# Fitting an antibody to a DUF3717 domain-containing protein

A surface that mixes exposed hydrophobic groups with amides and charges poses a double problem: a binder must cover the greasy patches while supplying partners for the polar groups it removes from water. This site on a DUF3717 domain-containing protein from Pseudomonadota was such a surface, and the binder was an antibody Fv. No binding was measured; all structures and outcomes described here were computational predictions.

Target sequence: MNETVYSIEKIERAVNYWRGVEGPHDGVSLGETASRLANVYGNMIFTHEAVIAARDLDQALIGKIELAIKQQSLPLL

Starting antibody: VH: EVQLVESGGGLVQPGGSLRLSCAASGFTFSNYFMSWVRQAPGKGLEWVATINDDGSNIYYLDSVKGRFTISRDSSKNTLYLQMNSLRAEDTAVYYCAPANVFDIGYWGQGTLVTVSS VL: DIQMTQSPSSLSASVGDRVTITCKASQNIRKYLAWYQQKPGKAPKTLIYLSSDLATGVPSRFSGSGSGTDFTLTISSLQPEDFATYFCLQLYTPPLTFGQGTKVEIK

Co-folded model of the target and the binder:
């Protein structure tokens, strides 16, 4: 069975979802979930990685990514 | 309140060394990339280095690579810049700031480094 | 490396004028661009991030737009306190690069 991976595009969408939900944080531009996902995205950009394995992320972040993907995939509400 | 206080600047001869420190408070230091940005007197802004949240990835401006070392100590909420083999063109105010892919965030007051005979 | 070219390098305008500053990237940076304001003797502060999102506490007369390579900062009604130098920054890929800056003077 193949390991779950996230593309850099999915990570970017998750960042943008949580940025919208949390809004800005004083002194930095992102709330806590968006900031942690932005770190994942930034690391992928800096290392030129197109995918990240879910096993390399903590379980709380996986839940946040999956929620963001599910919410962005819903039909017109 | 977010606070960043740079220190360790001063006057140094070419070829000398300095170590800059940046004491951070008011945010979860370990959740953020940290950057050094410099500005020569009367000049524009120049990015120097970035270290990621756990210190596993580090990026440098090409002209400082091999001479400068960025590091962080999350137990002390402190960012460092070790500057070796200093040159006249390294003369600048050095700022530290938390960073992410959207901005370099809240900047400290800066510390002046002057490299001169 | 991505070069960021700002224009104009300086400008003078009257209080109440609409001021536009542009920044061009040498490569597609999507929306990963921030705008900074720097007053003499002070550290820069963020005005705009993600090309168009206003930072906390920044007056609504500031706005940003653009994606890809062409970006614009607009001040809808220039105020005396807007005398400053403005910088763009790309954060899409290292090395992170600033534009050369635009000095805004109030007549």
């Amino acid at each position: 069975m193949n390991e779950t991976v996230y593309s850099i595009e999915k990570i970017e969408r998750a960042v943008n979802y949580w940025r919208g939900v949390e809004g800005p944080h004083d002194g930095v531009s992102l709330g806590e979930t968006a900031s942690r996902l932005a770190n994942v995205y930034g690391n992928m950009i800096f290392t030129h990685e197109a995918v990240i394995a879910a096993r390399d992320l903590d379980q709380a972040l996986i839940g946040k990514i999956e929620l963001a993907i599910k919410q962005q995939s819903l039909p017109l509400l | 309140e977010v606070q960043l206080v740079e220190s360790g600047g001063g006057l140094v001869q070419p070829g000398g060394s300095l170590r800059l420190s940046c004491a951070a408070s008011g945010f979860t230091f370990s959740n953020y990339f940290m950057s050094w940005v410099r500005q020569a007197p009367g000049k524009g802004l120049e990015w120097v280095a970035t270290i990621n949240d756990d210190g596993s990835n580090i990026y440098y401006l090409d002209s400082v690579k091999g001479r400068f070392t960025i590091s962080r100590d999350s137990s002390k909420n402190t960012l460092y810049l070790q500057m070796n083999s200093l040159r006249a063109e390294d003369t600048a105010v050095y700022y530290c700031a938390p960073a992410n892919v959207f901005d370099i965030g809240y900047w400290g007051q800066g510390t002046l480094v002057t490299v001169s005979s | 490396d991505i070069q960021m070219t700002q224009s104009p390098s300086s400008l003078s305008a009257s209080v109440g004028d609409r001021v536009t500053i542009t920044c061009k990237a040498s490569q597609n940076i999507r929306k990963y661009l921030a705008w900074y304001q720097q007053k003499p003797g002070k550290a820069p502060k963020t005005l705009i991030y993600l090309s168009s999102d206003l930072a906390t506490g920044v007056p609504s007369r500031f706005s940003g737009s653009g994606s890809g390579t062409d970006f614009t900062l607009t001040i809808s009604s220039l105020q005396p306190e807007d005398f400053a130098t403005y910088f763009c920054l790309q954060l899409y890929t290292p090395p992170l690069t600033f534009g050369q800056g635009t000095k805004v003077e109030i007549k």

Numbering runs sequentially along each chain, without an antibody numbering scheme. Antibody residues are marked heavy or light, and all others belong to the target.

The target's helices displayed the charges of Glu12 and Arg19, the amides of Asn16, Asn39 and Asn43, and the rings of Tyr41 and Phe46. A loop added Asp26, Val28 and Leu30. Each variant was made from the best design so far, called the reference, which at first was the starting antibody.

## 1. Light Y32Q/Y49R

These swaps were predicted to be harmless but brought no clear gain, so the reference stayed. Light Tyr32 in CDR-L1 had hydrogen-bonded to Glu12 and rested against Tyr41, while light Tyr49 in the framework lay against Ser29. Both replacements only grazed the target. A new contact between heavy Tyr106 and Val28 may have offset the losses.

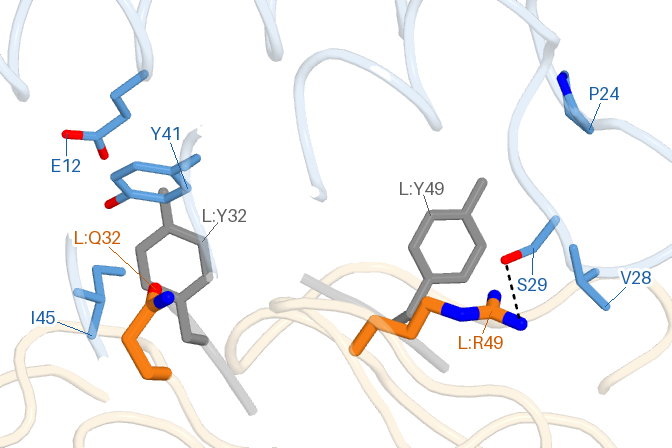
Light Y32Q/Y49R near target Glu12, Ser29 and Tyr41, with old side chains in gray, new ones in orange and target residues in blue. Here and below, any dashes link polar atoms that lie close in one sampled model; the text goes by what most predictions agree on, which may be fewer bonds.

## 2. Heavy N31H/N57T

The pair was predicted to be harmful. Heavy Asn31 in CDR-H1 had made a backbone hydrogen bond to Asn39, and heavy Asn57 in CDR-H2 had brushed Asn43 and Thr47. The variant could not be placed reliably on the target. Since histidine can supply the same backbone bond, the old contacts offered no clear explanation.

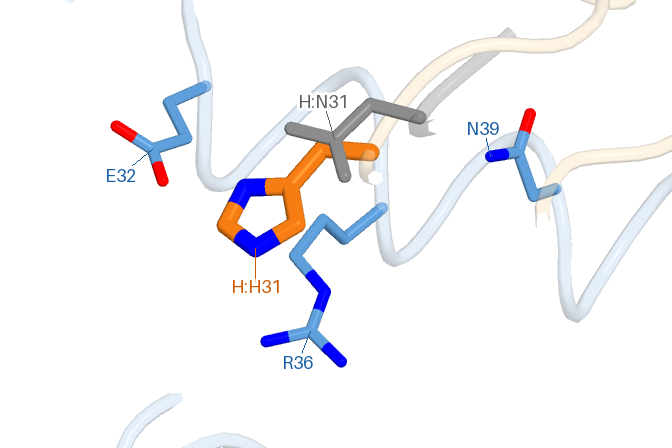
Heavy N31H with target Glu32, Arg36 and Asn39.

## 3. Heavy Y32Q/F33I

Replacing these neighboring CDR-H1 rings was predicted to be harmful, and no dependable complex emerged. Heavy Tyr32 had leaned on Val28 and Ser35, while heavy Phe33 covered Asn39, Gly42, Asn43 and Phe46. Glycine leaves a shallow hollow on a helix, which a flat ring plausibly filled better than branched isoleucine, although either swap could have caused the decline.

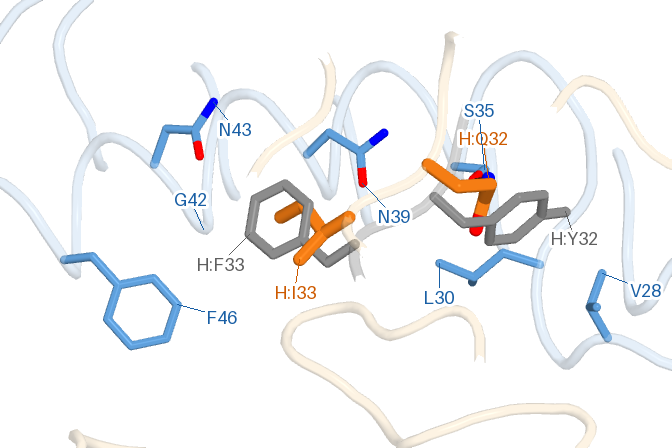
Heavy Y32Q/F33I with target Val28, Ser35, Asn39, Gly42, Asn43 and Phe46.

## 4. Heavy F33P/Y59V/G105D

Together, these swaps were harmful in the prediction, leaving the binding geometry uncertain. Proline removed the heavy Phe33 ring from the helix. Valine lacked the hydroxyl with which heavy Tyr59 could bond to the backbone of Phe46, and aspartate put a charge where heavy Gly105 had skimmed Gly27. Their separate costs could not be distinguished.

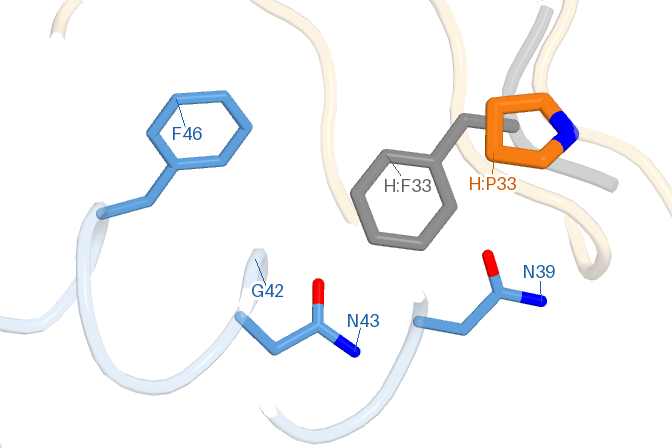
Heavy F33P with target Asn39, Gly42, Asn43 and Phe46.

## 5. Light D53Q/T93F

A harmful effect was predicted for this pair, with no trustworthy placement of the antibody. Light Asp53 in CDR-L2 had formed a salt bridge with Arg19, which neutral glutamine could not reproduce. Light Thr93 in CDR-L3 had made no lasting contact. The lost charge pair was a plausible cause, but the bulk of phenylalanine may also have interfered.

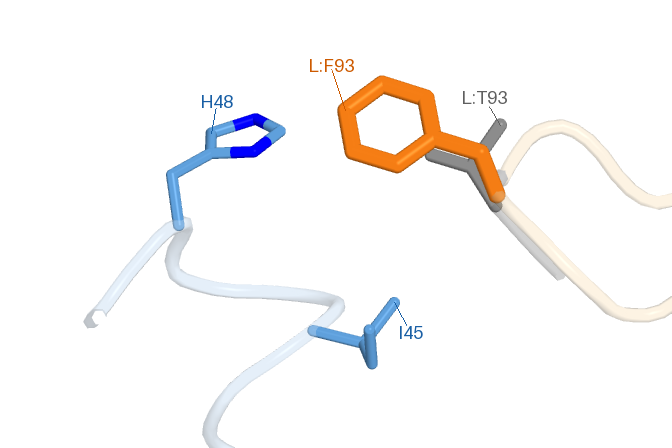
Light T93F, laid onto the reference pose, with target Ile45 and His48.

## 6. Heavy D53E and light L50V

This combination was predicted to be very helpful and became the reference. Heavy Asp53 in CDR-H2 had hydrogen-bonded to Asn39. Glutamate, longer by one methylene, still lay against Asn39 but bonded to Asn43. Heavy Asn57 also gained a hydrogen bond to Asn43, while heavy Tyr59 lost its bond to the Phe46 backbone.

In CDR-L2, the smaller light Val50 kept leucine's contact with Arg19. The richer network around Asn43 offered an attractive explanation, but neither swap was tested alone.

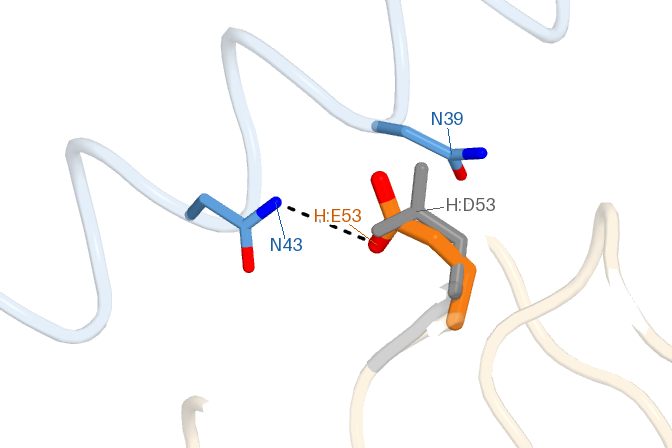
Heavy D53E with target Asn39 and Asn43.

## 7. Heavy F33K/N100S/Y106K

The predicted effect was very harmful, and the complex could not be modelled with confidence. Flexible, charged lysines replaced the rings of heavy Phe33 on the helix and heavy Tyr106 against Gly27. Serine shortened heavy Asn100 in CDR-H3, which had bonded to Ser29 and touched Leu30. The swaps probably disturbed helix and loop contacts at once.

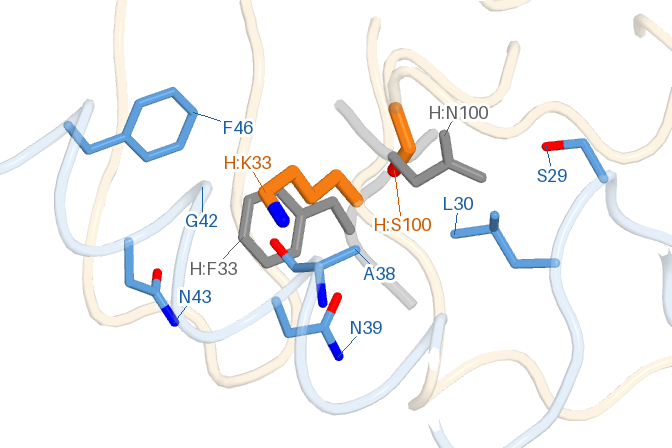
Heavy F33K/N100S, laid onto the reference pose, with target Ser29, Leu30, Asn39, Asn43 and Phe46.

## 8. Heavy Y32L/V101Y/F102W

These swaps were predicted to be harmful. In CDR-H3, heavy Tyr101 extended valine's contact with Tyr41 to Gly42, Ile45 and Phe46. Heavy Trp102 kept Val15 but exchanged phenylalanine's Arg19 and Leu30 contacts for Glu12, Asn16 and Tyr41. Heavy Leu32 scarcely reached Val28, and light Lys31 came close to the like charge of Arg19. The larger rings apparently did not repay the lost packing and possible repulsion.

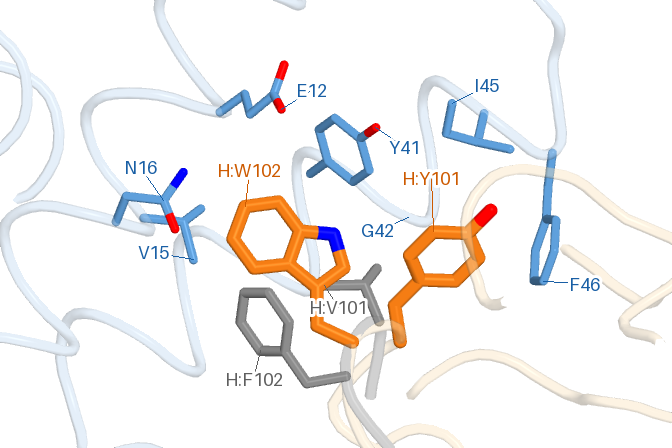
Heavy V101Y/F102W with target Glu12, Val15, Asn16, Tyr41, Ile45 and Phe46.

## 9. Heavy N52S and light V50L

The prediction for this pair was very harmful. Heavy Asn52 in CDR-H2 had packed against Asn43 and hydrogen-bonded to it, whereas serine hardly reached it. Restoring leucine at light position 50 left only glancing contact with Asn16 and Arg19. Serine was probably too short for the Asn43 network, though the leucine may have shared the blame.

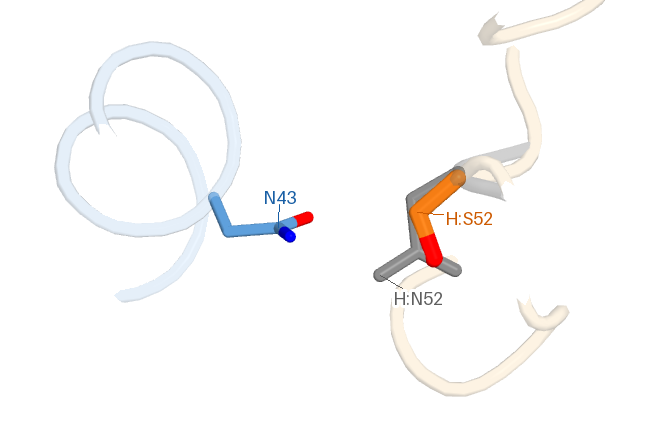
Heavy N52S with target Asn43.

## 10. Heavy T50I/F102Y/D103G

This variant was predicted to be harmful. Heavy Ile50 touched Phe46 as threonine had, and heavy Tyr102 kept the packing on Val15, Arg19 and Leu30 while adding a hydrogen bond to Asn16. The visible loss was the bond from heavy Asp103 to Ser29. Glycine may also have loosened CDR-H3, since it allows the backbone more conformations.

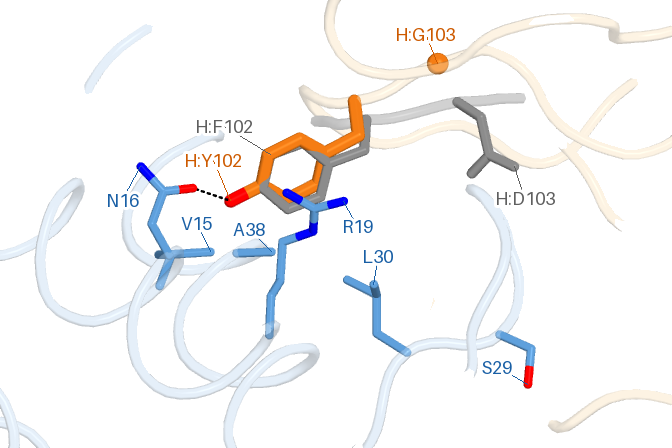
Heavy F102Y/D103G with target Val15, Asn16, Arg19, Ser29 and Leu30.

## 11. Heavy N31D/N57K and light L91E

Introducing these charges was predicted to be very harmful and yielded no reliable complex. Heavy Asn31 had bonded through its backbone to Asn39, and heavy Asn57 had bonded to Asn43 while touching Phe46. Light Leu91 had no persistent target contact. Lysine may have disrupted the Asn43 network, and any of the new charges could have been costly to shield from water.

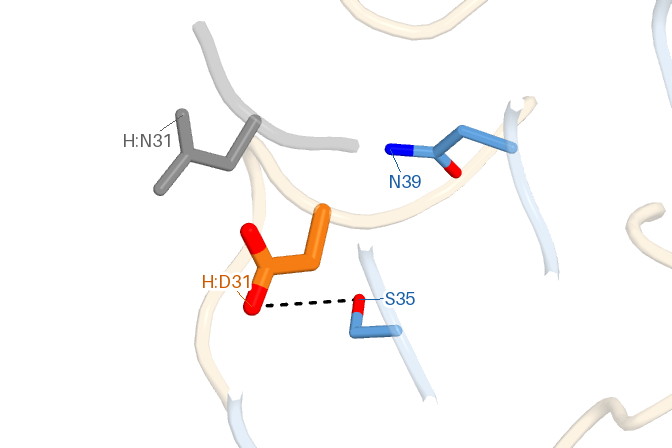
Heavy N31D with target Ser35 and Asn39.

## 12. Heavy N100Q and light V50L

These swaps had a harmful predicted effect, and the antibody shifted on the target. Heavy Gln100 bonded to Asn39, abandoning asparagine's contacts with Ser29 and Leu30, while light Leu50 left Arg19. Heavy Asn31, Val101 and Phe102 found new partners, but heavy Tyr32 lost Val28, and light Arg30 and light Tyr32 both lost their bonds to Glu12. Two chemically conservative swaps had thus rearranged contacts across the interface.

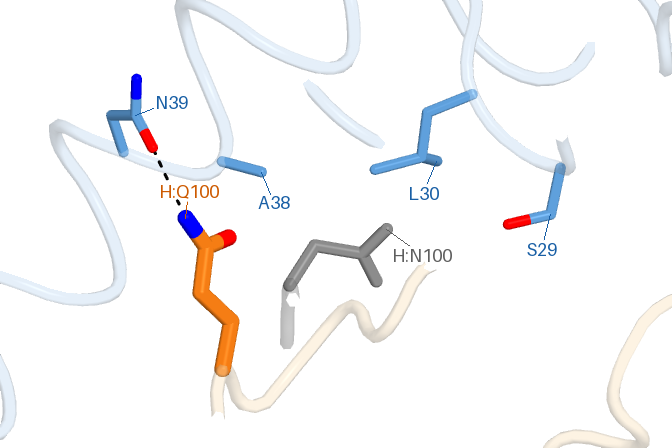
Heavy N100Q with target Ser29, Leu30, Ala38 and Asn39.

## 13. Heavy Y32V/Y59I

Exchanging these tyrosines was predicted to be helpful, and both swaps entered the reference. Heavy Val32 only grazed Val28, but heavy Val2 and heavy Phe27 now packed against that residue. Heavy Ile59 preserved the contact with Phe46, although light Pro94 lost its own. The smaller side chain at heavy position 32 may have let its neighbors approach the loop. Shrinking it was no guarantee, however, as glutamine and leucine there had belonged to harmful combinations.

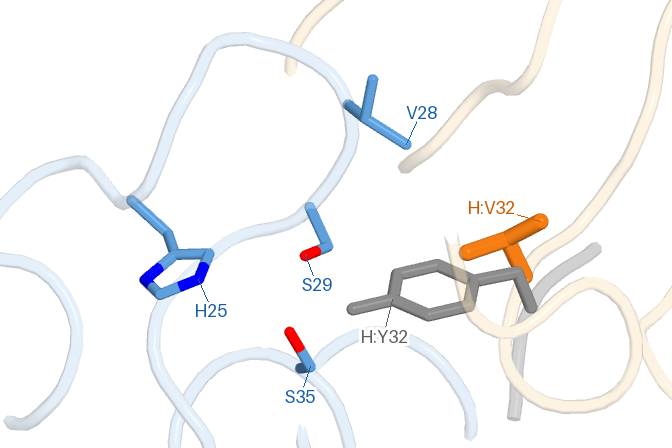
Heavy Y32V with target His25, Val28, Ser29 and Ser35.

## 14. Heavy E53V/N57Y and light V50L

A very harmful result was predicted for this set. Heavy Glu53 and heavy Asn57 had both hydrogen-bonded to Asn43. The valine merely brushed Asn39, and the tyrosine lay against Asn43, Phe46 and Thr47 without that bond. Heavy Phe33 and heavy Asn52 also lost their packing on Asn43, while light Leu50 retained Arg19. The pattern suggested that added bulk could not replace polar partners for Asn43.

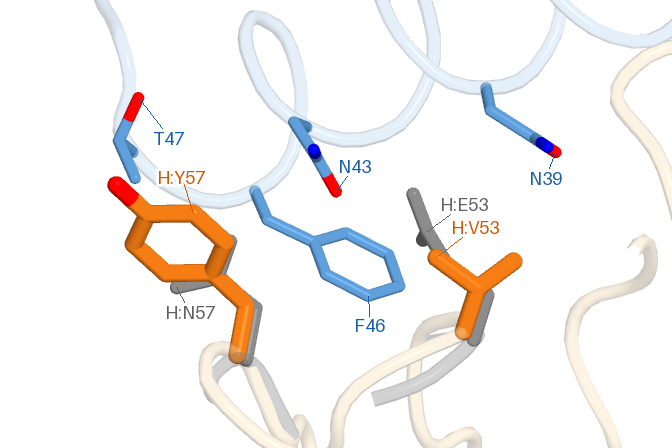
Heavy E53V/N57Y with target Asn39, Asn43, Phe46 and Thr47.

## 15. Heavy E53D/V101I

The two swaps were predicted to be harmful. Shortened back to aspartate, heavy position 53 bonded to Asn39 instead of Asn43. Heavy Ile101 added Ala38 to valine's contact with Tyr41, and light Tyr32 lost a hydrogen bond that it had made to Asn16 in the reference. This fitted a preference for glutamate's reach, without excluding a cost from isoleucine.

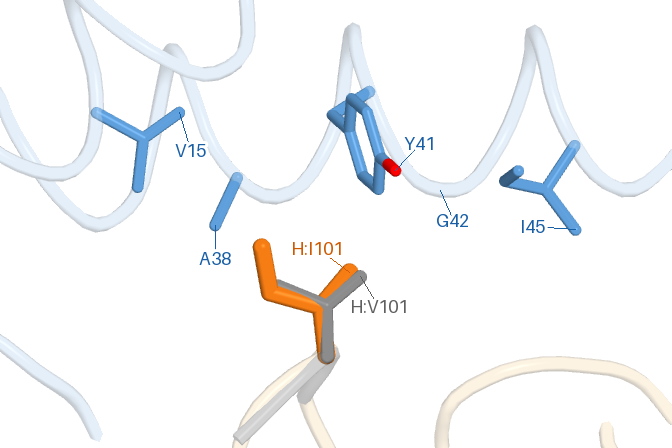
Heavy V101I with target Val15, Ala38, Tyr41, Gly42 and Ile45.

## 16. Heavy I58T/D103N and light R30K

Predicted to be helpful, these swaps were all carried into the reference. Heavy Asp103 had by then no steady partner, whereas asparagine bonded to the backbone of Asp26, and heavy Tyr106 gained a bond to the same residue. An amide can donate a hydrogen bond and avoids repulsion from a nearby carboxylate, which may explain the gain. Light Lys30 preserved arginine's salt bridge with Glu12, and heavy Thr58 gave up a marginal contact with Phe46; either could also have contributed.

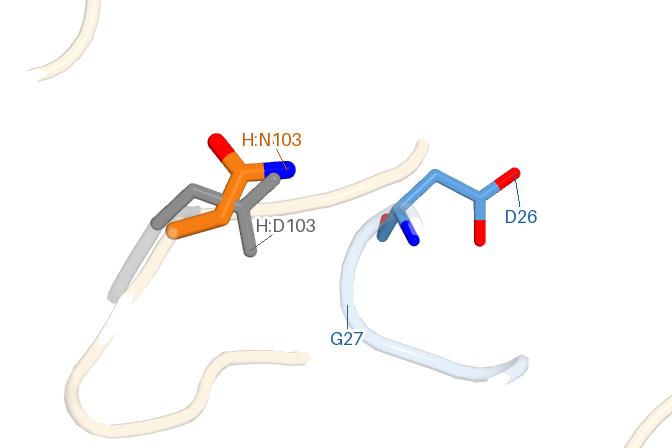
Heavy D103N with target Asp26 and Gly27.

## 17. Heavy F33T and light Y32H/V50E

This set was predicted to be very harmful, and no convincing binding geometry was found. Threonine offered far less surface to the helix than heavy Phe33. Histidine lacked the reach of light Tyr32, which had bonded to Glu12 and Asn16. Glutamate replaced light Val50 beside Arg19, but any attraction between those charges was evidently insufficient to rescue the variant.

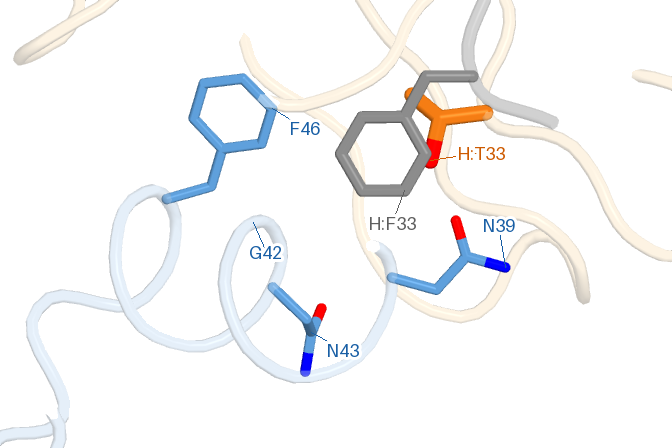
Heavy F33T with target Asn39, Gly42, Asn43 and Phe46.

## The resulting design and the target's preferences

Variant 16 was the best overall, carrying heavy Y32V/D53E/I58T/Y59I/D103N and light R30K/L50V. It was predicted to be far better than the starting antibody, with a confidently modelled interface.

Final antibody: VH: EVQLVESGGGLVQPGGSLRLSCAASGFTFSNVFMSWVRQAPGKGLEWVATINEDGSNTIYLDSVKGRFTISRDSSKNTLYLQMNSLRAEDTAVYYCAPANVFNIGYWGQGTLVTVSS VL: DIQMTQSPSSLSASVGDRVTITCKASQNIKKYLAWYQQKPGKAPKTLIYVSSDLATGVPSRFSGSGSGTDFTLTISSLQPEDFATYFCLQLYTPPLTFGQGTKVEIK

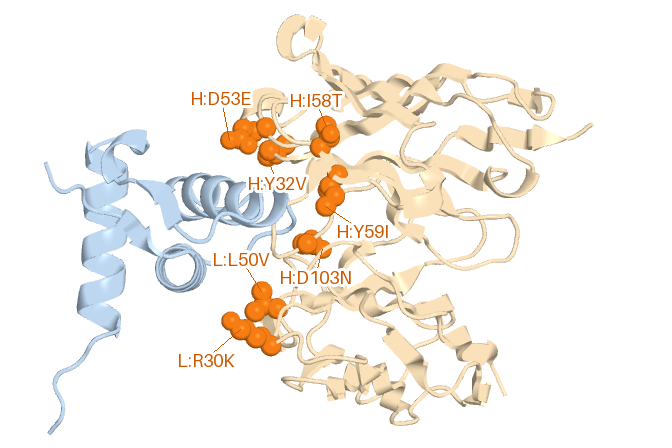
The final complex, with the target in pale blue, the antibody in pale orange and side chains that differ from the start as orange spheres.

Because swaps always came in groups, preferences at single positions remained inferences. On the helix bearing Asn43, the predictions favored the flat ring of heavy Phe33 over Gly42, with heavy Asn52, Glu53 and Asn57 as hydrogen-bond partners for Asn43. Aliphatic side chains sufficed at heavy Ile59 against Phe46 and heavy Val101 against Tyr41, while heavy Phe102 bridged Val15, Arg19 and Leu30.

At the charged patch, the favored arrangement paired Glu12 with a cation at light position 30 and the hydroxyl of light Tyr32, though that tyrosine proved replaceable in one early variant. Arg19 was met by acidic light Asp53 and compact light Val50. Along the loop, the predictions favored a small heavy Val32 near Val28, heavy Asn100 against Leu30, and neutral hydrogen-bonding groups from heavy Asn103 and heavy Tyr106 at Asp26.

The combinations to avoid were those that removed the heavy Phe33 ring, took polar partners from Asn43, broke a salt bridge, restored leucine at light position 50 or enlarged heavy positions 100 to 102. Across this site, the predictions favored matched reach and polarity over added bulk.